A phenylalanine sits on a helix of our target, a histidine phosphatase family protein, offering a broad, nonpolar ring for a partner to lean against. Facing it is a minibinder of 93 residues.

Here is the target: MTELLPRPFVFLRHGETFYNRACLIAGSPDVPLTPHGESQAREVGTLLGQTSWSHVAVSTMFRARKTARLALPEDELHFYAGLRERHWGELEKTPIQDPMPYFETLEMGESWASFQRRVLEVLNELLTRFECPLVVAHSGVFRVICNVTQGHPYGARIGNVAPVLCQPPTSRGDNWQLTPWQR

And here is the starting design: SDPSPEELARMNAEELAAELRRVLRRVFRAYRAQGRISRSNLGDWYALEDVIFAAIMVDKALKGRDRELSRDIDRAFRMHMFVSDGIEEDARR

Folding the sequences together gives this model.
Amino acid sequence: MTELLPRPFVFLRHGETFYNRACLIAGSPDVPLTPHGESQAREVGTLLGQTSWSHVAVSTMFRARKTARLALPEDELHFYAGLRERHWGELEKTPIQDPMPYFETLEMGESWASFQRRVLEVLNELLTRFECPLVVAHSGVFRVICNVTQGHPYGARIGNVAPVLCQPPTSRGDNWQLTPWQR
Amino acid sequence: SDPSPEELARMNAEELAAELRRVLRRVFRAYRAQGRISRSNLGDWYALEDVIFAAIMVDKALKGRDRELSRDIDRAFRMHMFVSDGIEEDARR
């Protein structure tokens, strides 16, 4: 199993989309932000813009790109296909489940193992090259982070545009700390 | 002419789908003619959000059986993204 390189980064889930508002699984469809989602992105930008980011890595999906452009209009953005949301196959456009069936086989979709592998490849590349990068992506990508840092993908749903500081443990036997980023 | 609130309340899902498709086409025609969203038509943009959301909920209730509605929602997404990019591009100029 590929481990996440023990270096800190900040994660941001994209702003509210029409499917988020409707409580539907998006996945590979390119769903736009709602006007509220655009306002969320601009608002968090006042917080994020106070930091001189070494690197801003963004999923290639429109919802993530638009969020990053609105939040950080002056920053250089770098786009990564490996940070795209999981292709949920037959479940796309159906109601969000609780819990989501992360490990079940999906018709016409992406396996969990394949999804986790491509996300970790990008995250580890970023963590090798950059000091505390900002990563703008999707709820599924955050579930990969949870899985490799906490041992399982389950838990409370990450909020749209709620930045999370991901810090490696400082002592053997401790878990990664996933906390609200406020600086 | 547009149906009254009382007429809307009596419509079944298939009737609402037909009405929403008609409204979506009208909104797209108006936005295509303007070519962009600006401060002067921002209210129309929020009205489009409500129409898109209603269309999604009716499409969900029909389980996608109205394929024209499903396609109009996808077109609405593409138009919304195109218009949104135009606003961003204008702000840069």
């Amino acid at each position: 199993m590929t481990e996440l390189l023990p270096r800190p980064f900040v994660f941001l889930r994209h702003g509210e989309t029409f499917y988020n508002r409707a409580c539907l699984i998006a996945g590979s469809p390119d769903v736009p932000l709602t006007p509220h989602g655009e306002s969320q992105a601009r608002e968090v930008g006042t917080l994020l813009g106070q930091t001189s980011w070494s690197h801003v890595a963004v999923s290639t999906m429109f919802r993530a790109r638009k969020t990053a452009r609105l939040a950080l209009p002056e920053d250089e953005l770098h786009f990564y296909a490996g940070l795209r949301e999981r292709h949920w196959g037959e479940l796309e456009k159906t109601p969000i489940q609780d819990p989501m069936p992360y490990f079940e086989t999906l018709e016409m979709g992406e396996s969990w193992a394949s999804f986790q592998r491509r996300v970790l490849e990008v995250l580890n590349e970023l963590l090798t090259r950059f000091e505390c990068p900002l990563v703008v992506a999707h709820s599924g990508v955050f579930r990969v982070i949870c899985n490799v840092t906490q041992g399982h993908p389950y838990g409370a749903r990450i909020g749209n545009v709620a930045p999370v500081l991901c810090q490696p443990p400082t002592s053997r036997g401790d878990n990664w700390q996933l906390t609200p980023w406020q600086r | 002419s547009d149906p009254s609130p009382e007429e809307l309340a009596r419509m079944n899902a298939e009737e609402l789908a037909a009405e929403l498709r008609r409204v979506l086409r009208r909104v797209f025609r108006a936005y295509r003619a303007q070519g962009r969203i600006s401060r002067s038509n921002l209210g129309d943009w929020y009205a489009l959000e409500d129409v898109i959301f209603a269309a999604i909920m009716v499409d969900k209730a029909l389980k996608g059986r109205d394929r024209e509605l499903s396609r109009d929602i996808d077109r609405a997404f593409r138009m919304h993204m195109f218009v949104s990019d135009g606003i961003e591009e204008d702000a840069r100029r």

That ring is the target's Phe18, and the binder reaches it with helices 3 and 4. Every structure and every effect on binding we discuss is computed, and none has been checked by experiment.

## Mutant 1: Phe77 and Glu88

We begin on helix 4, with tyrosine in place of Phe77 and glutamine in place of Glu88. Phe77 nestles among the target's Phe18, Tyr19, Val31 and Pro32, while Glu88 pairs with its Lys66. This mutant is far less likely to bind, by the model. It has no dependable placement on the target, and we cannot divide the blame from this pair alone.

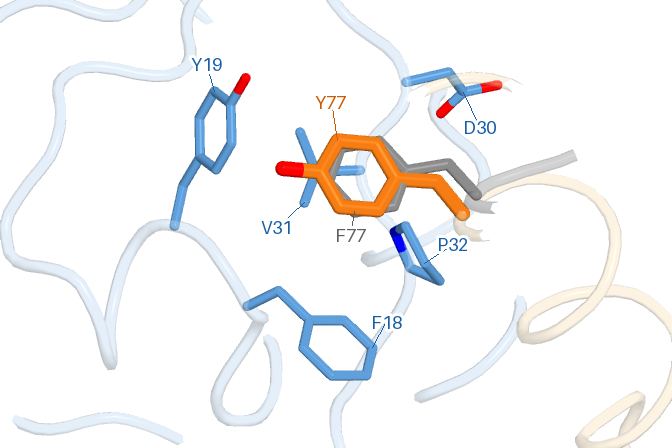
Tyrosine (orange) in place of Phe77 (gray), overlaid on the earlier pose, with target Phe18, Tyr19, Val31 and Pro32 in blue. Here and below, any dashes link polar atoms that lie close in one sampled model; some don't hold up in repeat predictions, and the text doesn't count them.

## Mutant 2: Phe53

On helix 3, Phe53 rests against the target's Arg21 and Ala22. With tyrosine in place of Phe53, predicted binding is essentially unchanged. Both contacts survive, and the binder's Met57 now also touches Ala22. The hydroxyl seems tolerated, but we stay with the starting design.

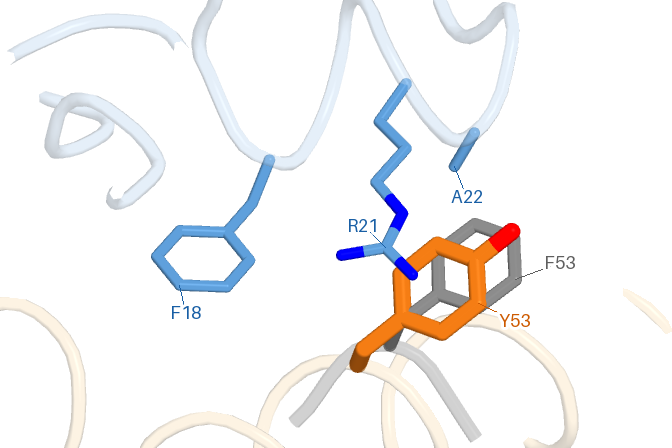
Tyrosine in place of Phe53, beside target Phe18, Arg21 and Ala22.

## Mutant 3: Phe53

What about aspartate in place of Phe53, facing the same arginine and alanine? This is predicted to weaken binding severely, and no reliable complex emerges. An acid can pair with arginine, but this short one probably cannot make up for the ring's broad packing surface.

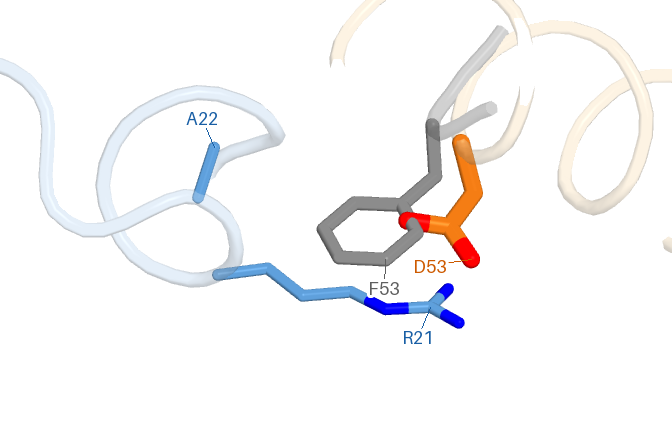
Aspartate in place of Phe53, overlaid on the earlier pose, with target Arg21 and Ala22.

## Mutant 4: Phe77

Now take tyrosine in place of Phe77 by itself, amid the target's Phe18, Tyr19, Val31 and Pro32. It is predicted to diminish binding sharply, even with Glu88 intact. The binder's position is again uncertain. Perhaps this nonpolar hollow has no room for a hydroxyl, or no hydrogen-bond partner to offer it.

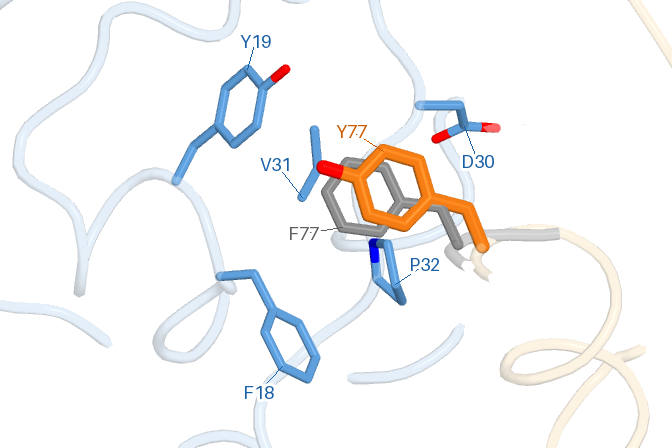
Tyrosine in place of Phe77, among target Phe18, Tyr19, Val31 and Pro32.

## Mutant 5: Ile52 and Phe53

Here we have glutamate in place of Ile52, which touches target Phe18, and isoleucine in place of Phe53, which covers target Arg21 and Ala22. By the model, the mutant is less likely to bind. The binder shifts: both new residues touch Phe18, Ile53 keeps Arg21 but misses Ala22, and Met81 leaves target Pro32. A charge against a nonpolar ring could be responsible, as could the missing aromatic side chain.

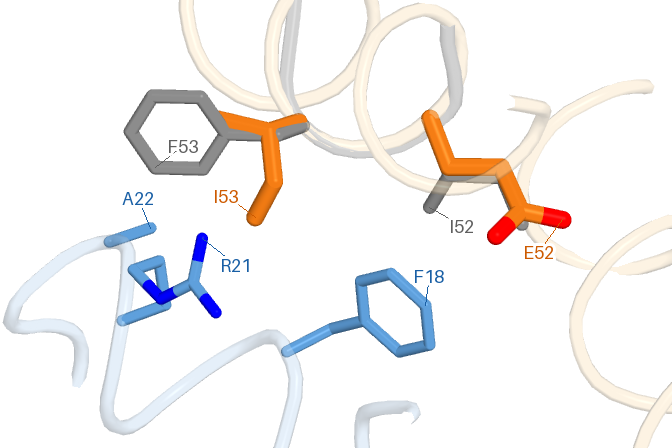
Glutamate in place of Ile52 and isoleucine in place of Phe53, with target Phe18, Arg21 and Ala22.

## Mutant 6: Phe77

Next comes methionine in place of Phe77, in the hollow lined by target Phe18, Tyr19, Val31 and Pro32. This replacement is predicted to boost binding greatly, giving us a new best design so far.

Met77 touches only Tyr19 and Pro32, but the binder's Phe53, Met57 and Met81 pick up target Phe18, Ala22 and Val31, respectively. Some contacts go, including the salt bridge from Glu49 to target Arg21. A flexible chain plausibly lets the helices settle in a way that neither rigid ring allows.

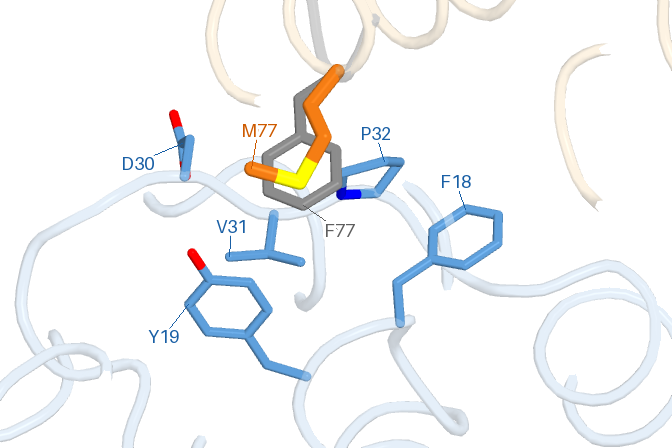
Methionine in place of Phe77, among target Phe18, Tyr19, Val31 and Pro32.

## Mutant 7: Ile56

Carrying Met77 forward, we put phenylalanine in place of Ile56, a helix 3 residue lying against the target's Phe18 and Tyr19. Binding becomes much less likely, by the model, with no trustworthy arrangement of the two proteins. The likely trouble is crowding from a third ring.

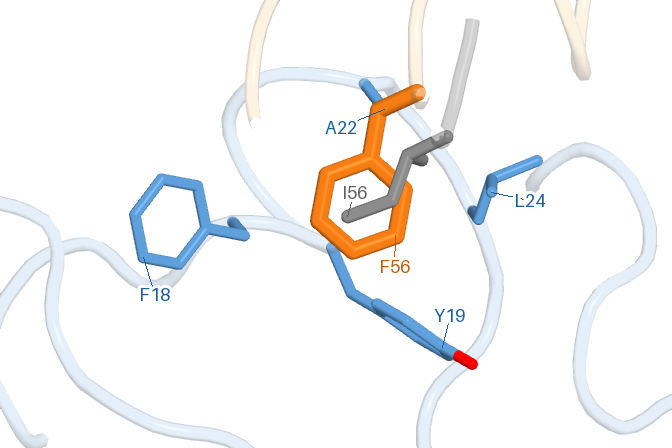
Phenylalanine in place of Ile56, near target Phe18, Tyr19, Ala22 and Leu24.

## Mutant 8: Asp90

Consider glutamate in place of Asp90, which lies late in helix 4 and makes no lasting contact with the target. Predicted binding stays about level. Glu90 finds no partner either, which may be why, although a backbone hydrogen bond between binder Ser84 and target Lys66 disappears. We keep aspartate.

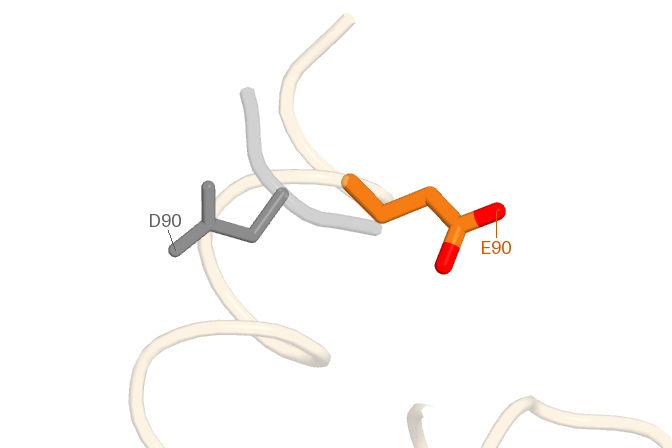
Glutamate in place of Asp90, with the earlier binder overlaid on the new pose.

## Mutant 9: Ile52

Valine in place of Ile52 removes one carbon from a side chain that leans on target Phe18. The replacement is predicted to weaken binding greatly. Valine still reaches the ring, but binder Phe53 no longer does, and Glu49 regains target Arg21 while approaching the like-charged target Glu16. Isoleucine's shape may help hold helix 3 in position.

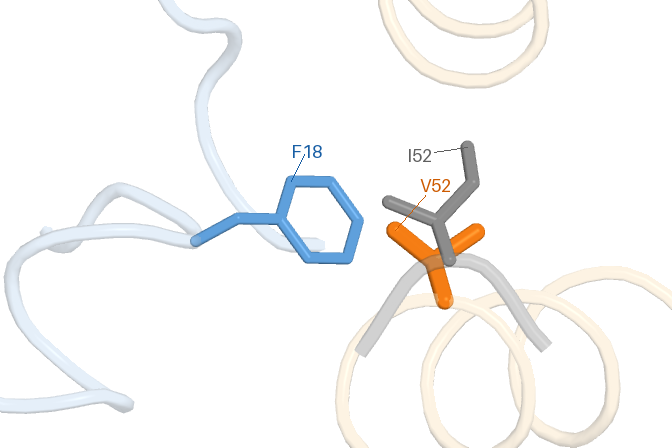
Valine in place of Ile52, against target Phe18.

## Mutant 10: Lys60

Further along helix 3, Lys60 hydrogen-bonds to the backbone of target Ala22 and lies against Leu24. Arginine in place of Lys60 is predicted to diminish binding. Yet it keeps both interactions and adds target Pro95, while helix 4 gains several contacts and loses the one between Met81 and target Val31. The contacts don't explain this result.

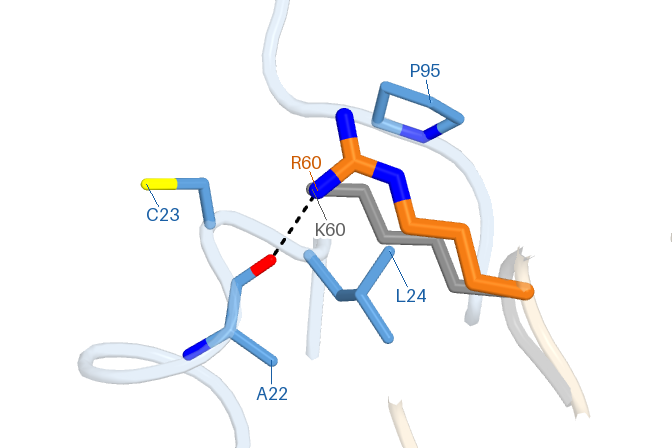
Arginine in place of Lys60, with target Ala22, Cys23, Leu24 and Pro95.

## Mutant 11: Val27 and Glu49

This mutant has isoleucine in place of Val27, on helix 2 with no regular target partner, and glycine in place of Glu49, on helix 3 against target Phe18 and Pro35. Together they are predicted to strengthen binding, and both join the best design so far.

Ile27 has no regular partner either, and Gly49 only grazes Phe18. However, binder Trp45 and Tyr46 settle onto target Pro35, and Trp45 also meets Glu38. Removing a side chain may let this end of the helix approach, though we cannot credit either replacement alone.

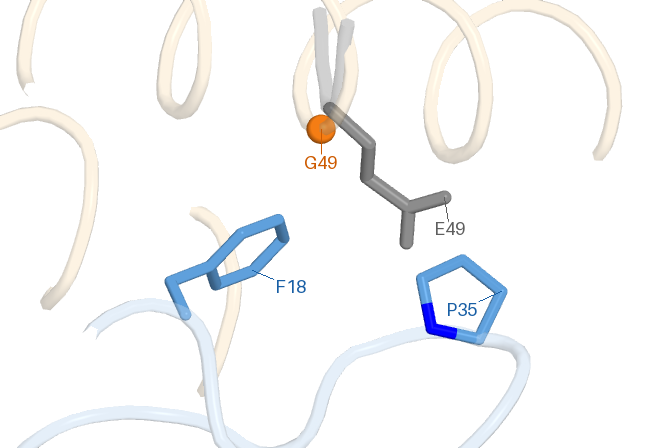
Glycine in place of Glu49, near target Phe18 and Pro35.

## Mutant 12: Gly49 and Met81

Now we put serine in place of Gly49, which skims target Phe18, and leucine in place of Met81, which reaches from helix 4 to target Asp30, Pro32 and Phe62. The model makes this pair less likely to bind. Serine touches Phe18 and Pro35, but leucine misses Asp30, Trp45 leaves target Glu38, and Glu88 loses its salt bridge to target Arg69. Binder Arg39 also nears target Arg42, a possible repulsion. Either replacement might disturb the fit.

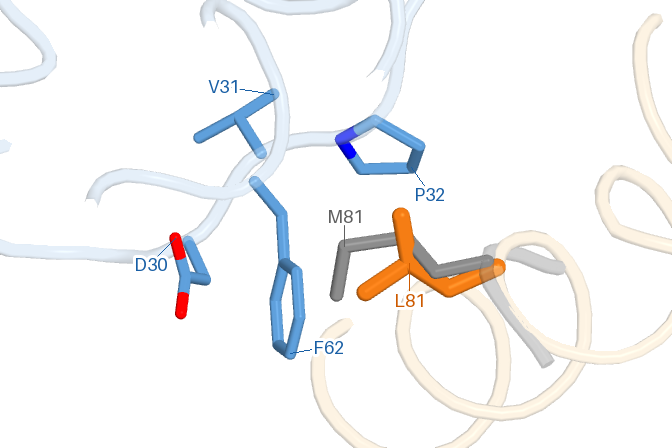
Leucine in place of Met81, with target Asp30, Val31, Pro32 and Phe62.

## Mutant 13: Met57

On helix 3 we try tyrosine in place of Met57, which sits against target Ala22. The mutant is about as likely to bind as before, by the model. The ring merely brushes target Arg21 and Ala22, suggesting a position at the rim of the interface. Methionine stays.

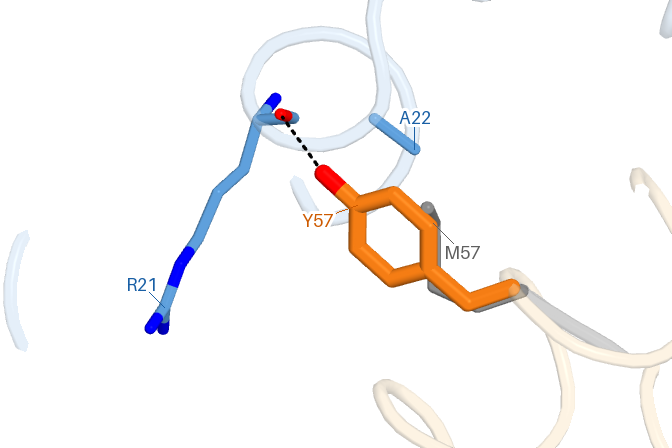
Tyrosine in place of Met57, beside target Arg21 and Ala22.

## Mutant 14: Asp74 and Asp85

Two acids on helix 4 form salt bridges, Asp74 with target Lys93 and Asp85 with target Lys66 and Arg69. Leucine in place of Asp74, together with asparagine in place of Asp85, is predicted to weaken binding. Leucine finds no steady partner, while asparagine touches target Phe62 and hydrogen-bonds to Lys66. The binder's Glu88 also lets go of Arg69. Lost charge pairing is the probable cost, with each replacement's share unknown.

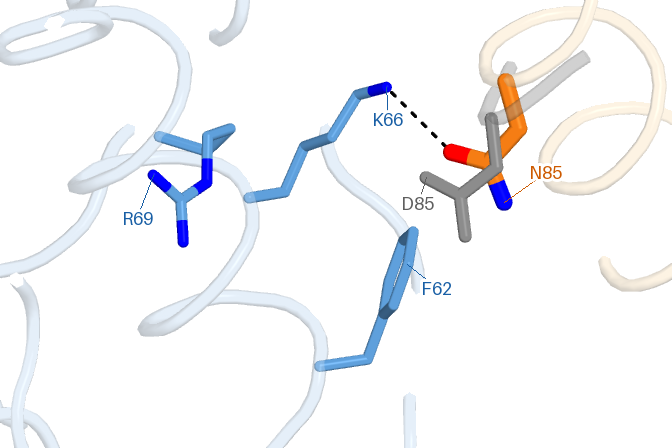
Asparagine in place of Asp85, with target Phe62, Lys66 and Arg69.

## Mutant 15: Phe28

Back on helix 2, we have alanine in place of Phe28, a residue with no sustained target contact. This mutant is far more likely to bind, by the model, and becomes the best design so far. Alanine makes no such contact either, and the only addition is Glu88 resting against target Arg69. That hardly explains so large an effect; perhaps the binder's own helices pack differently.

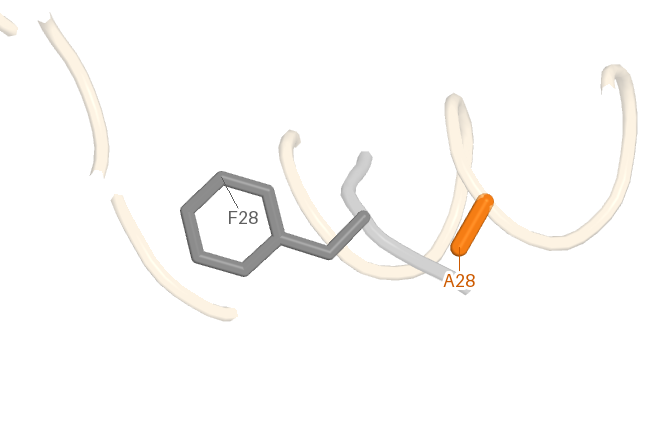
Alanine in place of Phe28, with the earlier binder overlaid on the new pose.

## Mutant 16: Met81

Here is leucine in place of Met81 alone, where methionine spans target Asp30, Pro32 and Phe62. It is predicted to diminish binding steeply. Leucine holds only Phe62, and neighboring contacts rearrange, with binder His80 moving from target Pro32 to Pro35. The branched chain apparently lacks methionine's reach toward the target's loop.

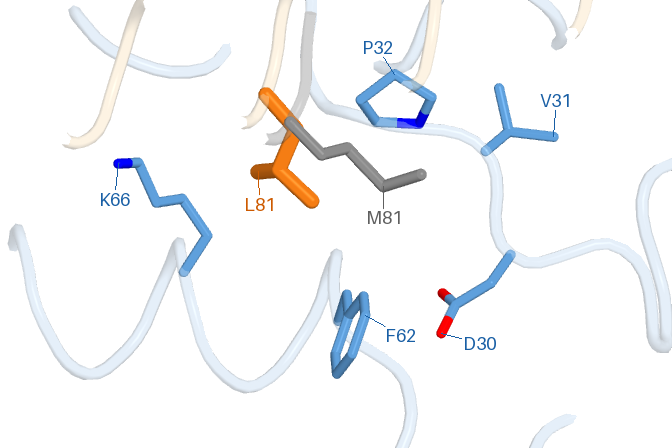
Leucine in place of Met81, near target Asp30, Val31, Pro32, Phe62 and Lys66.

## Mutant 17: Tyr46

Phenylalanine in place of Tyr46 takes the hydroxyl off a helix 3 ring that lies on target Pro35. By the model, binding is then far less likely. The ring still meets Pro35, but Phe53, His80 and Glu88 lose their packing against target Phe18, Pro32 and Arg69, respectively. Why the hydroxyl matters isn't evident from its contacts.

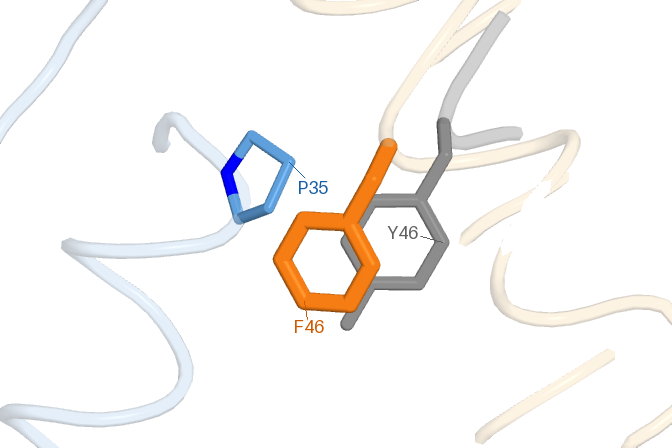
Phenylalanine in place of Tyr46, against target Pro35.

## Mutant 18: Ser84

From helix 4, Ser84 hydrogen-bonds to the target's Glu38 and Lys66. Proline in place of Ser84 is predicted to weaken binding drastically. Both bonds vanish, as does the salt bridge from Asp85 to target Arg69. Proline has neither a hydroxyl nor a backbone amide hydrogen, so it probably distorts the helix as well.

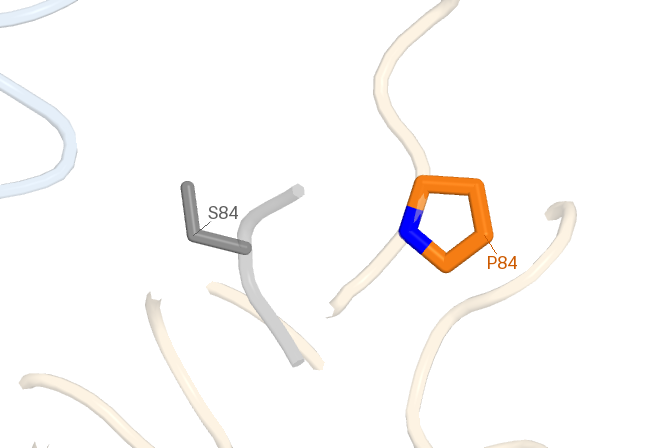
Proline in place of Ser84, with the earlier binder overlaid on the new pose.

## What the predictions favor

The best design overall is mutant 15, which carries Ile27, Ala28, Gly49 and Met77. By the model, it is far more likely to bind than the starting design, and its interface is predicted with confidence.

Here is its sequence: SDPSPEELARMNAEELAAELRRVLRRIARAYRAQGRISRSNLGDWYALGDVIFAAIMVDKALKGRDRELSRDIDRAMRMHMFVSDGIEEDARR

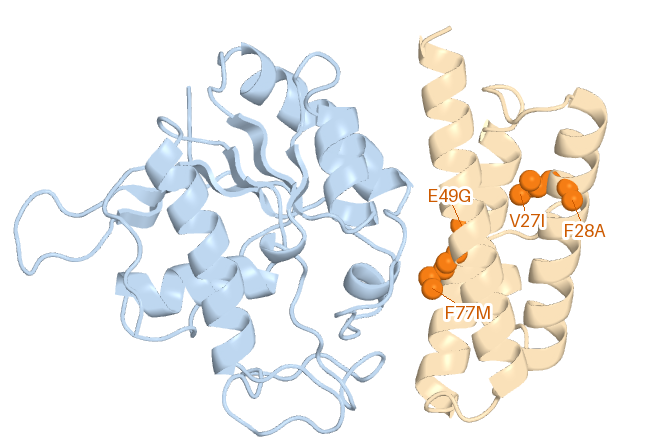
The final complex, with the target pale blue, the binder pale orange and side chains that differ from the start as orange spheres.

So what does this target want? On the binder's helix 3, the predictions favor Trp45 and Tyr46 over target Pro35, then isoleucines at 52 and 56 and an aromatic ring at 53 around target Phe18, Tyr19 and Arg21. Lysine at 60 supplies a hydrogen bond to the target's backbone.

On helix 4, they favor flexible methionines at 77 and 81, with His80, around target Pro32. A polar border follows: serine at 84 for hydrogen bonds, and acids at 74, 85 and 88 for the target's Lys93, Lys66 and Arg69. They also favor alanine at 28, off the interface, and glycine at 49 in combination with isoleucine at 27.

They disfavor aromatic rings at binder positions 56 and 77, aspartate at 53, arginine at 60 and proline at 84. And be wary of replacements that look conservative: valine at 52, leucine at 81 and phenylalanine at 46 all keep touching the target, yet each carries a large predicted cost.